# An antibody Fv against a Chromatiaceae DUF2442 domain-containing protein

Target: MRIAEIIHLENHVLLVASEDGAMGLFDIKPYLTGEVFAALQDDDEFTAVHNGGSFIEWACSADLSADTIEAHLIPAPPEIVQQFARRRHHAARSTG

Starting Fv, numbered sequentially along each chain: VH: EVQLQQSGAELVKAGASVKLSCPASGLTSTYYYSHWVKQRPEQGLEWIGRINPENGKTKFDPKFQGKATITADTSSNTAYLQLSSLTSEDTAVYYCARSGYVFEVYWGQGTTLTVSS VL: DIQMTQSSSSFSVSLGDRVTITCKATEDIDIYLAWYQQKPGSAPRLLISGASTLQTGVPSRFSGSGSGKDYTLSITSLQTEDVATYYCQQNLRSPRTFGGGTKLEIK

The predicted pose of the binder on its target:
């Protein structure tokens, strides 16, 4: 999987859009007990996430591969997919 | 249906403390952050702080450090705001709000606090 | 801390007007901007999240735009129920600060 966009949501959840158009939710809470990820319990650390395409990385240097994310991705609810689709259309127009 | 039914109006003497409550129904307690917001008469909204329901951790605006304490009881799906050393500056409406991970937000009706001298 | 400025505290408006309310952040807040409507005696109502995402039940005459530090809320064809105070709020980092508000008043 190659990641097109990452949107951090509340309570340690990410909305992940792949380049092939699939969208899903990724909950990082299971990883927070690990030493590398413990800093992400702080929301301000969690929101400092960067999309590397084949991985994501936080400012605190925790990272996850796109393959790991894909393996645990849950389909996003339809209402979220619709909201995200509208945002992509809106953002594209604003650059004109 | 989500409902946040905040506790009733309070009249409290300066120097005392007060604890406001915000029981919620119709939402899963651990997925919705609890926020508290202050609004003085005919003034704007001030974010006080929030509590993460999963781990109990809080964040505050520095202006409310030492003034405000936020707690939650997950078994009753209730958030609390405690205000200490009350002054006339604390006279306001206090709103609770719950935010979900897709940025949906549910608001309580507000609790009016009046601090008397 | 991120500060939010709404340059106009009030607008005098007429029904049917197009109204644009601005909000400026002291830092790049990307998409993490919300717009609220508040009427006297009522709790704030979320209109827009993620800078541009309209909430369920909000009329399509409302729209949000902007990125970086500069954001706008637009109302096309103002209606009587749109007379209220409007607040922006950033959701990027704590403290999750509000703008000072912009009140719409009928001429």
């Amino acid at each position: 999987m190659r990641i097109a966009e990452i949107i951090h949501l509340e309570n340690h959840v990410l909305l992940v859009a792949s380049e092939d158009g699939a969208m899903g939710l990724f909950d990082i809470k299971p990883y927070l007990t690990g030493e590398v990820f413990a800093a992400l319990q702080d929301d301000d650390e969690f929101t400092a996430v960067h999309n590397g395409g084949s991985f994501i990385e936080w400012a605190c240097s925790a990272d996850l591969s796109a393959d790991t994310i894909e393996a645990h991705l849950i389909p996003a609810p339809p209402e979220i997919v619709q909201q995200f689709a509208r945002r992509r259309h809106h953002a594209a127009r604003s650059t004109g | 249906e989500v409902q946040l039914q905040q506790s009733g109006a309070e009249l409290v003497k300066a120097g005392a403390s007060v604890k406001l409550s915000c029981p919620a129904s119709g939402l899963t307690s651990t997925y919705y952050y609890s926020h508290w917001v202050k609004q003085r008469p005919e003034q704007g909204l001030e974010w006080i702080g929030r509590i993460n329901p999963e781990n109990g951790k809080t964040k505050f605006d520095p202006k409310f450090q030492g003034k405000a304490t936020i707690t939650a009881d997950t078994s009753s799906n209730t958030a609390y705001l405690q205000l200490s050393s009350l002054t006339s500056e604390d006279t306001a409406v206090y709103y609770c709000a719950r935010s979900g991970y897709v940025f949906e937000v549910y608001w309580g009706q507000g609790t009016t606090l009046t601090v008397s001298s | 801390d991120i500060q939010m400025t709404q340059s106009s505290s009030s607008f005098s408006v007429s029904l049917g007007d197009r109204v644009t309310i601005t909000c400026k952040a002291t830092e790049d807040i990307d998409i993490y901007l919300a717009w609220y409507q508040q009427k006297p005696g009522s709790a704030p109502r979320l209109l827009i999240s993620g800078a541009s995402t309209l909430q369920t039940g909000v009329p399509s005459r409302f729209s949000g735009s902007g990125s970086g530090k500069d954001y706008t809320l637009s109302i096309t064809s103002l209606q009587t129920e749109d007379v209220a105070t409007y607040y922006c709020q950033q959701n990027l980092r704590s403290p999750r600060t509000f703008g000072g508000g912009t009140k719409l008043e009928i001429k």

All structures and binding outcomes here are computed predictions, not measurements.

## The CDR3 loops

Problem: Relative to the starting design, is VH Y32F + VL L92H a tighter or looser binder?

Solution: Tighter, by prediction, making it the reference. VL L92 only grazes target H8 and T47, whereas histidine hydrogen-bonds to H8 and, through its backbone, to T47. VH 32 has no steady contact either way, so the histidine is the likelier contributor, though it is not tested alone.

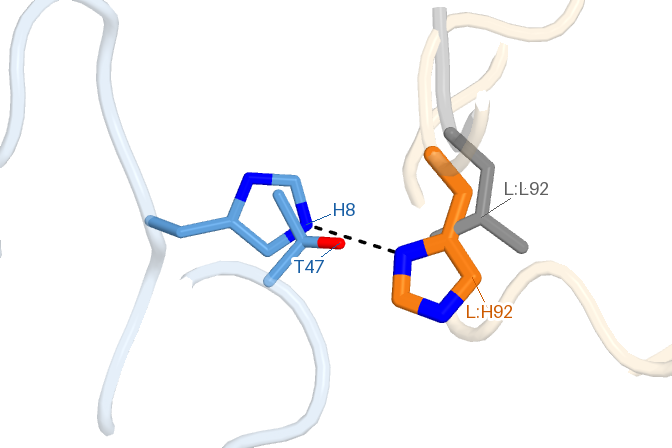
VL L92H beside target H8 and T47, with the old side chain gray, the new orange and the target blue. Only one of the repeated predictions is pictured each time, with dashes for its possible hydrogen bonds; the text follows the consensus of the predictions, so the two can differ.

Problem: Does VH N55D + VH F103Y + VL N91K impair binding?

Solution: No, predicted binding improves, and this becomes the reference. VH 103 trades packing on target F84 for packing on Q83 and a hydrogen bond to R87, a good partner for tyrosine's hydroxyl. The other replacements barely engage the target, although VH Y31 and Y33 gain backbone hydrogen bonds to target N11 and E10, respectively.

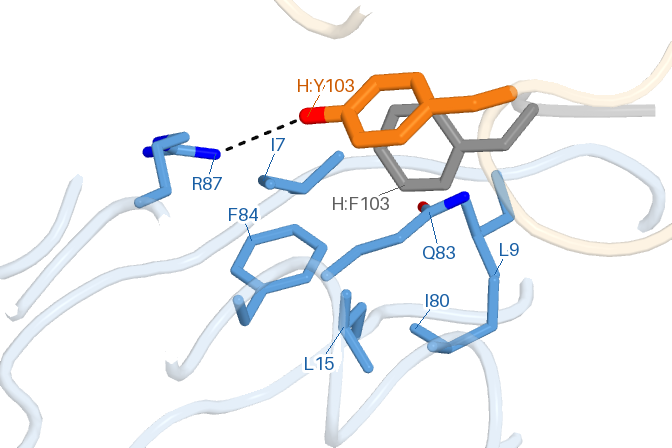
VH F103Y near target Q83, F84 and R87.

Problem: Does VH Y103S + VL R93H + VL S94R improve or worsen binding?

Solution: It greatly worsens predicted binding. No reliable pose emerges to explain why. In the reference, VH Y103 touches target Q83 and R87, while VL R93 and S94 meet target D44.

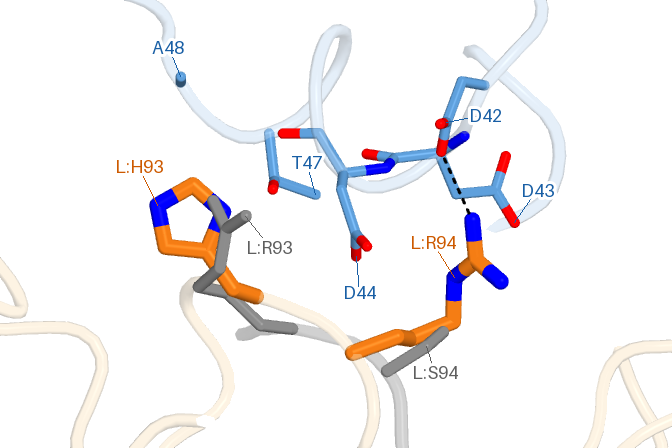
VL R93H + VL S94R near target D42, D43 and D44.

Problem: Is VH S99L + VH V102T + VL Y32L harmful or helpful?

Solution: Very harmful, the prediction suggests. Leucine at VH 99 cannot keep serine's hydrogen bond to target E10. The more polar VH T102 bonds to target Q83 but leaves L9 and L15. VL L32 loses tyrosine's packing on target I7 and its bond to the H8 backbone.

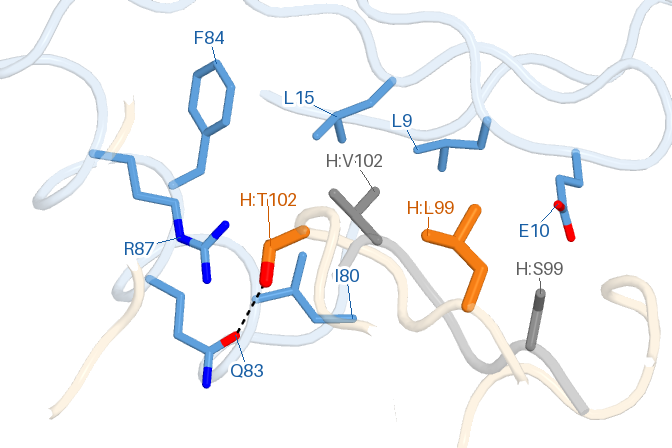
VH S99L + VH V102T near target L9, E10, I80 and Q83.

## CDR-H1 and the target loop

Problem: Does VH Y31R + VH F32Y + VL K91M make the Fv a weaker binder?

Solution: Yes, it is predicted to be weaker. The pose shifts, VH 31 loses its backbone bond to target N11, and VH 32 stops packing on target E10. VL 91 still just brushes target H8, so a looser fit along CDR-H1 seems the likelier cause.

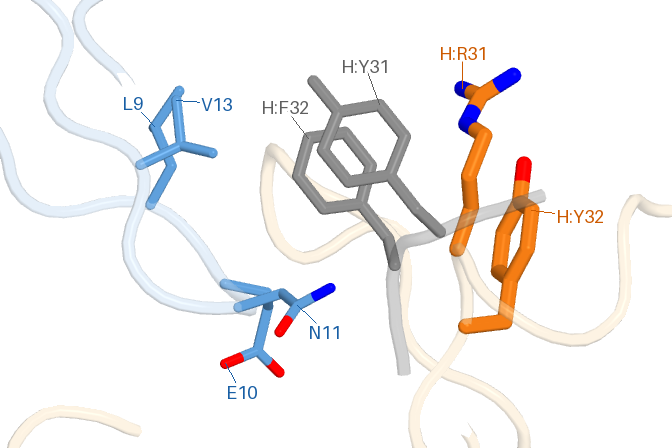
VH Y31R + VH F32Y near target E10 and N11.

Problem: How does VH Y33K + VH S99T + VL Y32G bind compared with the reference?

Solution: Far more weakly in the prediction. With no dependable pose, only what is removed is clear: VH Y33's ring against target E10, N11 and D43, and VL Y32's against target I7 and H8. VH S99, a hydrogen-bond partner of E10, changes too.

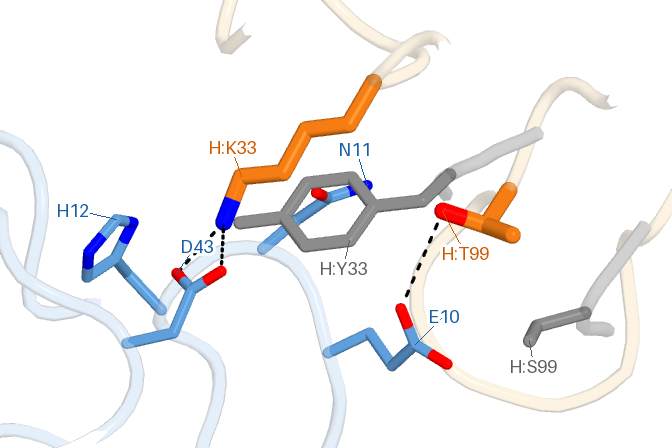
VH Y33K + VH S99T near target E10, N11, H12 and D43.

Problem: Is VH F32Y + VL R96Y a tighter or looser binder than the reference?

Solution: Much looser, as modelled. Neutral tyrosine cannot keep VL R96's salt bridge to target E10. VH 32, Y33 and H35 lose contacts with that glutamate too, suggesting that the whole network around it suffers.

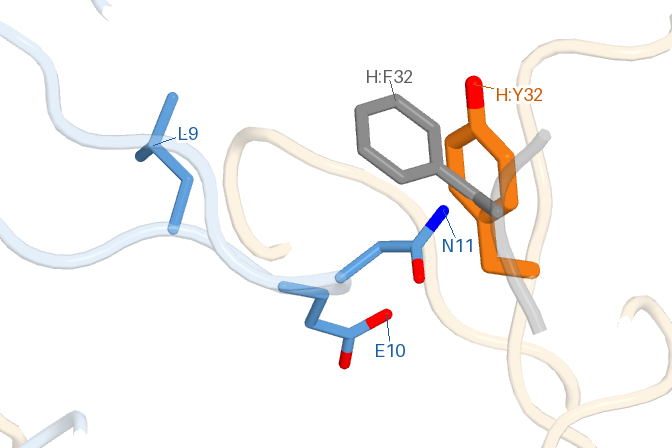
VH F32Y near target L9, E10 and N11.

Problem: Does VH F32L + VH Y33M + VH S99G impair binding?

Solution: Yes, predicted binding is severely impaired. All three positions lose target E10 as the pose shifts. Methionine, lacking tyrosine's ring and hydroxyl, only skims target D43, and glycine has no side chain to offer a hydrogen bond.

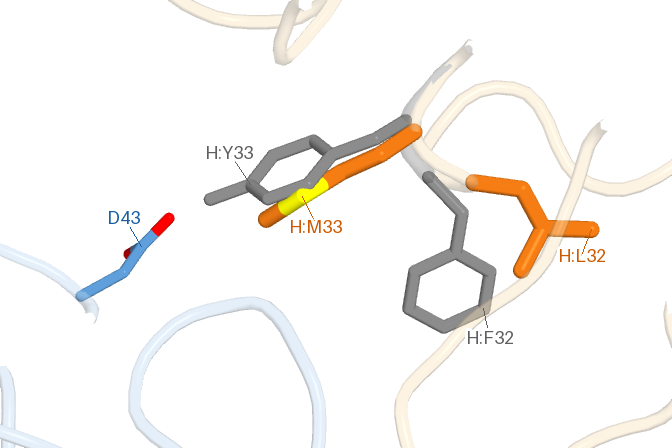
VH F32L + VH Y33M near target D43, with the old binder overlaid on the new pose.

Problem: Does VH Y31R + VL Y32N + VL R93P improve or worsen binding?

Solution: It sharply worsens predicted binding, and the reference stands. The pose is too uncertain to interpret. Every variant replacing VL Y32 fares badly, hinting that target I7 and H8 favor its broad ring, but other replacements always come along.

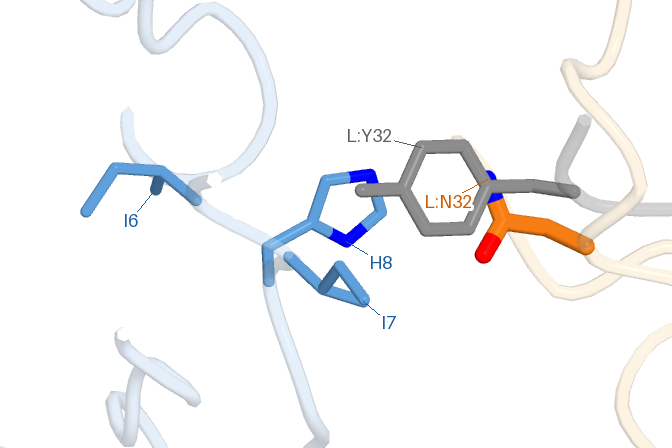
VL Y32N near target I6, I7 and H8.

## The CDR2 loops and the target's helices

Problem: Is VL T53V + VL L54F + VL Q55A harmful or helpful?

Solution: Helpful, according to the prediction, and it becomes the reference. VL V53 packs on target F84, plausibly a better match for valine than for polar threonine. VL F54 gains packing and a backbone hydrogen bond with target Q83, while VL 55 stays out of contact. The pose shifts, moving VH Y33 from target E10 toward H12.

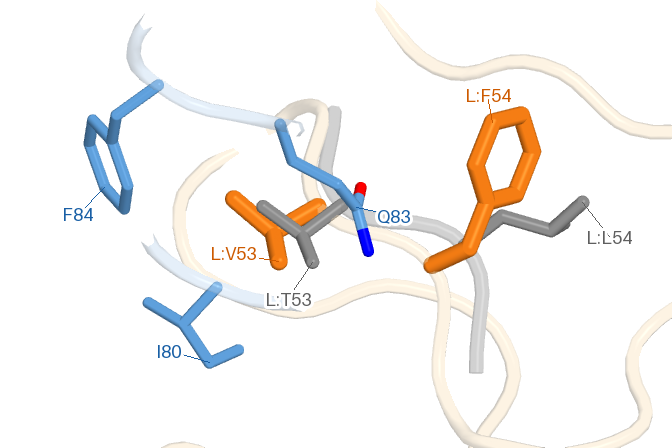
VL T53V + VL L54F near target I80, Q83 and F84, with the old binder overlaid.

Problem: Does VH R50S + VH S99T make the Fv a weaker binder?

Solution: Yes, modelled binding is weaker. Short, neutral VH S50 loses arginine's salt bridge to target D43 and its bond to the Q41 backbone. VH T99 still packs on target E10 but no longer hydrogen-bonds to it. A new bridge from VL R96 to D43 apparently cannot compensate.

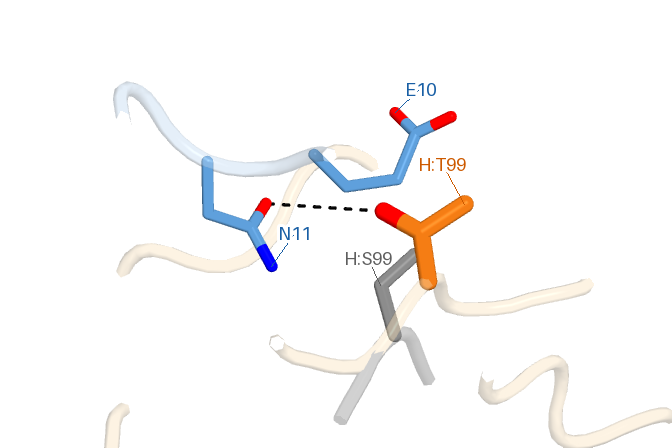
VH S99T beside target E10 and N11.

Problem: How does VL S52R + VL S94L bind compared with the reference?

Solution: It is expected to bind far more weakly. VL R52 puts a positive charge beside target R87, a likely repulsion, and the pose shifts. VL L94 keeps its backbone bond to target D44 but sets a greasy side chain against charged D43.

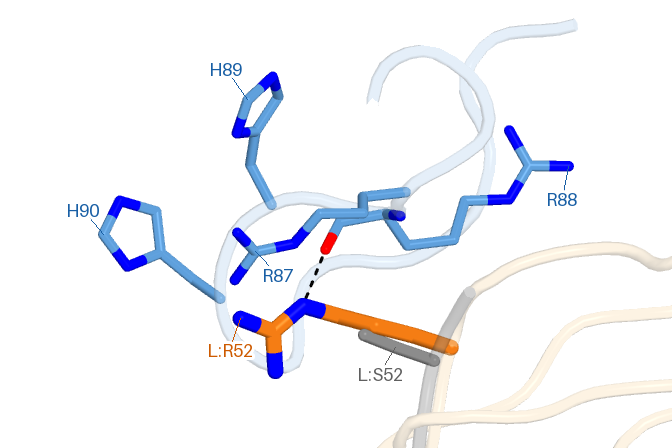
VL S52R near target R87 and R88, with the old binder overlaid.

Problem: Is VL S52D + VL R96Q a tighter or looser binder than the reference?

Solution: Looser, by prediction. VL D52 forms a salt bridge with target R87, but VL Q96 gives up the one with target E10, and the pose shifts. The loss probably outweighs the gain, consistent with the earlier variant lacking VL R96.

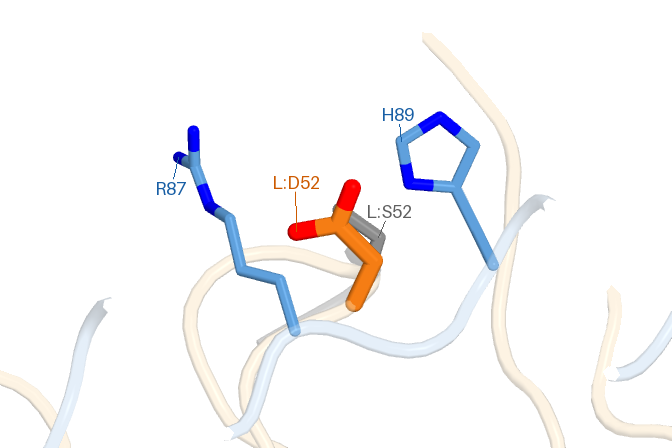
VL S52D near target R87 and H89, with the old binder overlaid.

## CDR-H3 and the target's acidic patch

Problem: Does VH Y33N + VH S99N + VH Y103R impair binding?

Solution: Yes, the model predicts heavy impairment and a different pose. Both asparagines bond to target E10, but VH 33 loses target N11, H12 and K29. VH R103 exchanges hydrophobic packing on target L9 and F84 for contact with I7 and a salt bridge to E5, while sitting near positively charged R87.

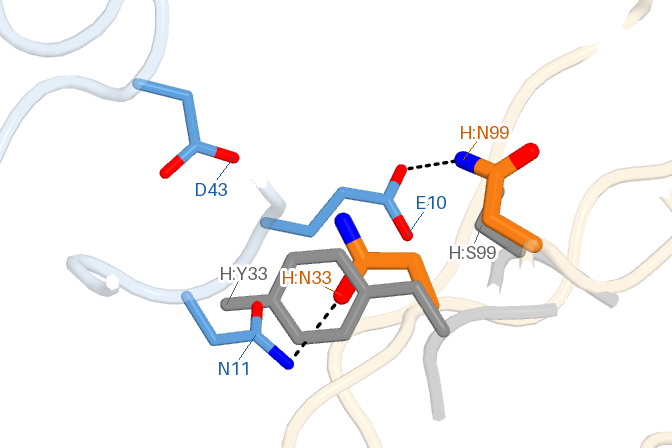
VH Y33N + VH S99N near target E10, N11 and D43, with the old binder overlaid.

Problem: Does VH V102A + VH Y103P + VL F54L improve or worsen binding?

Solution: It worsens computed binding. All three side chains shrink, probably leaving the surface underfilled. VH A102 loses valine's snug fit on target L9, L25, P77 and I80. VH P103 leaves target L9 and F84 for Q83, which VL L54 now hardly reaches.

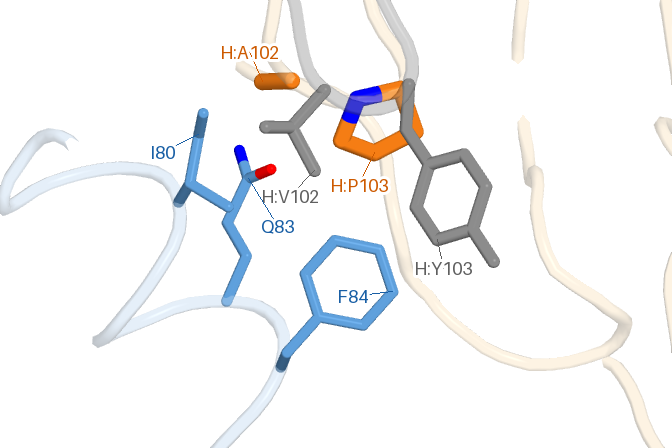
VH V102A + VH Y103P near target I80, Q83 and F84, with the old binder overlaid.

Problem: Is VH K57T + VL H92T harmful or helpful?

Solution: Very harmful in the prediction. VH 57 stops packing on target Q41, and VL 92 keeps its backbone bond to target T47 but loses the bond to H8. Threonine may be too short at both sites.

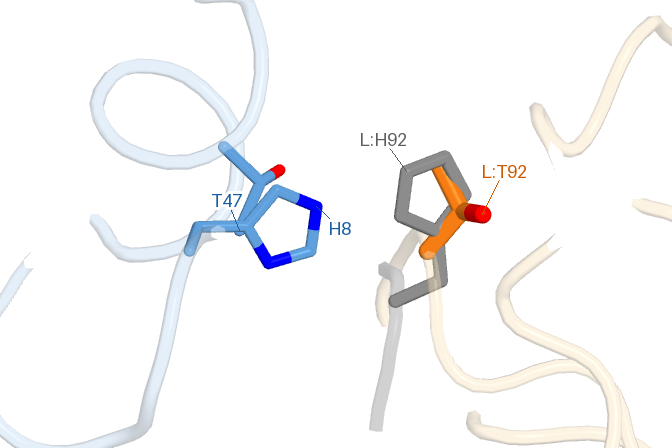
VL H92T beside target H8 and T47.

Problem: Does VH K59T + VH Y103F + VL R93Y make the Fv a weaker binder?

Solution: Yes, predicted binding is much weaker. VH F103 packs broadly on target I7, L15, Q83 and F84, and VL Y93 rests on target D44. However, VH T59 loses lysine's salt bridges to target D42 and D44, the most plausible cost.

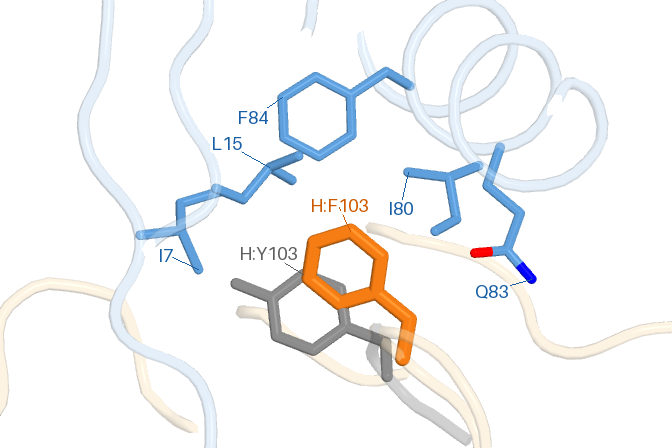
VH Y103F near target I7, L15, Q83 and F84, with the old binder overlaid.

## What this target wants

The best design, from round 10, has a confidently modelled interface and is predicted to bind far better than the start. It carries VH Y32F + N55D + F103Y and VL T53V + L54F + Q55A + N91K + L92H.

Final Fv: VH: EVQLQQSGAELVKAGASVKLSCPASGLTSTYFYSHWVKQRPEQGLEWIGRINPEDGKTKFDPKFQGKATITADTSSNTAYLQLSSLTSEDTAVYYCARSGYVYEVYWGQGTTLTVSS VL: DIQMTQSSSSFSVSLGDRVTITCKATEDIDIYLAWYQQKPGSAPRLLISGASVFATGVPSRFSGSGSGKDYTLSITSLQTEDVATYYCQQKHRSPRTFGGGTKLEIK

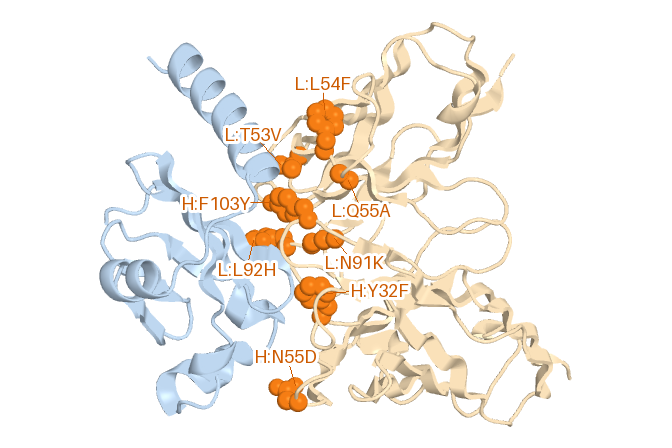
The final complex, with the target pale blue, the binder pale orange and side chains changed from the start as orange spheres.

Replacements always come in groups, so individual roles are inferred. The predictions favor positive charges facing the target's acids: VH R50 at D43, VH K59 at D42 and D44, and VL R96 at E10, alongside small, polar VH S99.

They favor tyrosines at VH 33 for target N11 and H12 and at VL 32 for target I7 and H8, with VL H92 also bonding to H8. The target surface spanning L9, L25, I80 and F84 suits hydrophobic and aromatic side chains: VH Y101, V102 and Y103, plus VL V53, with VL F54 on neighboring Q83.

The predictions argue against neutralizing those charges, shrinking the aromatic side chains or VH V102, and adding positive charge beside target R87.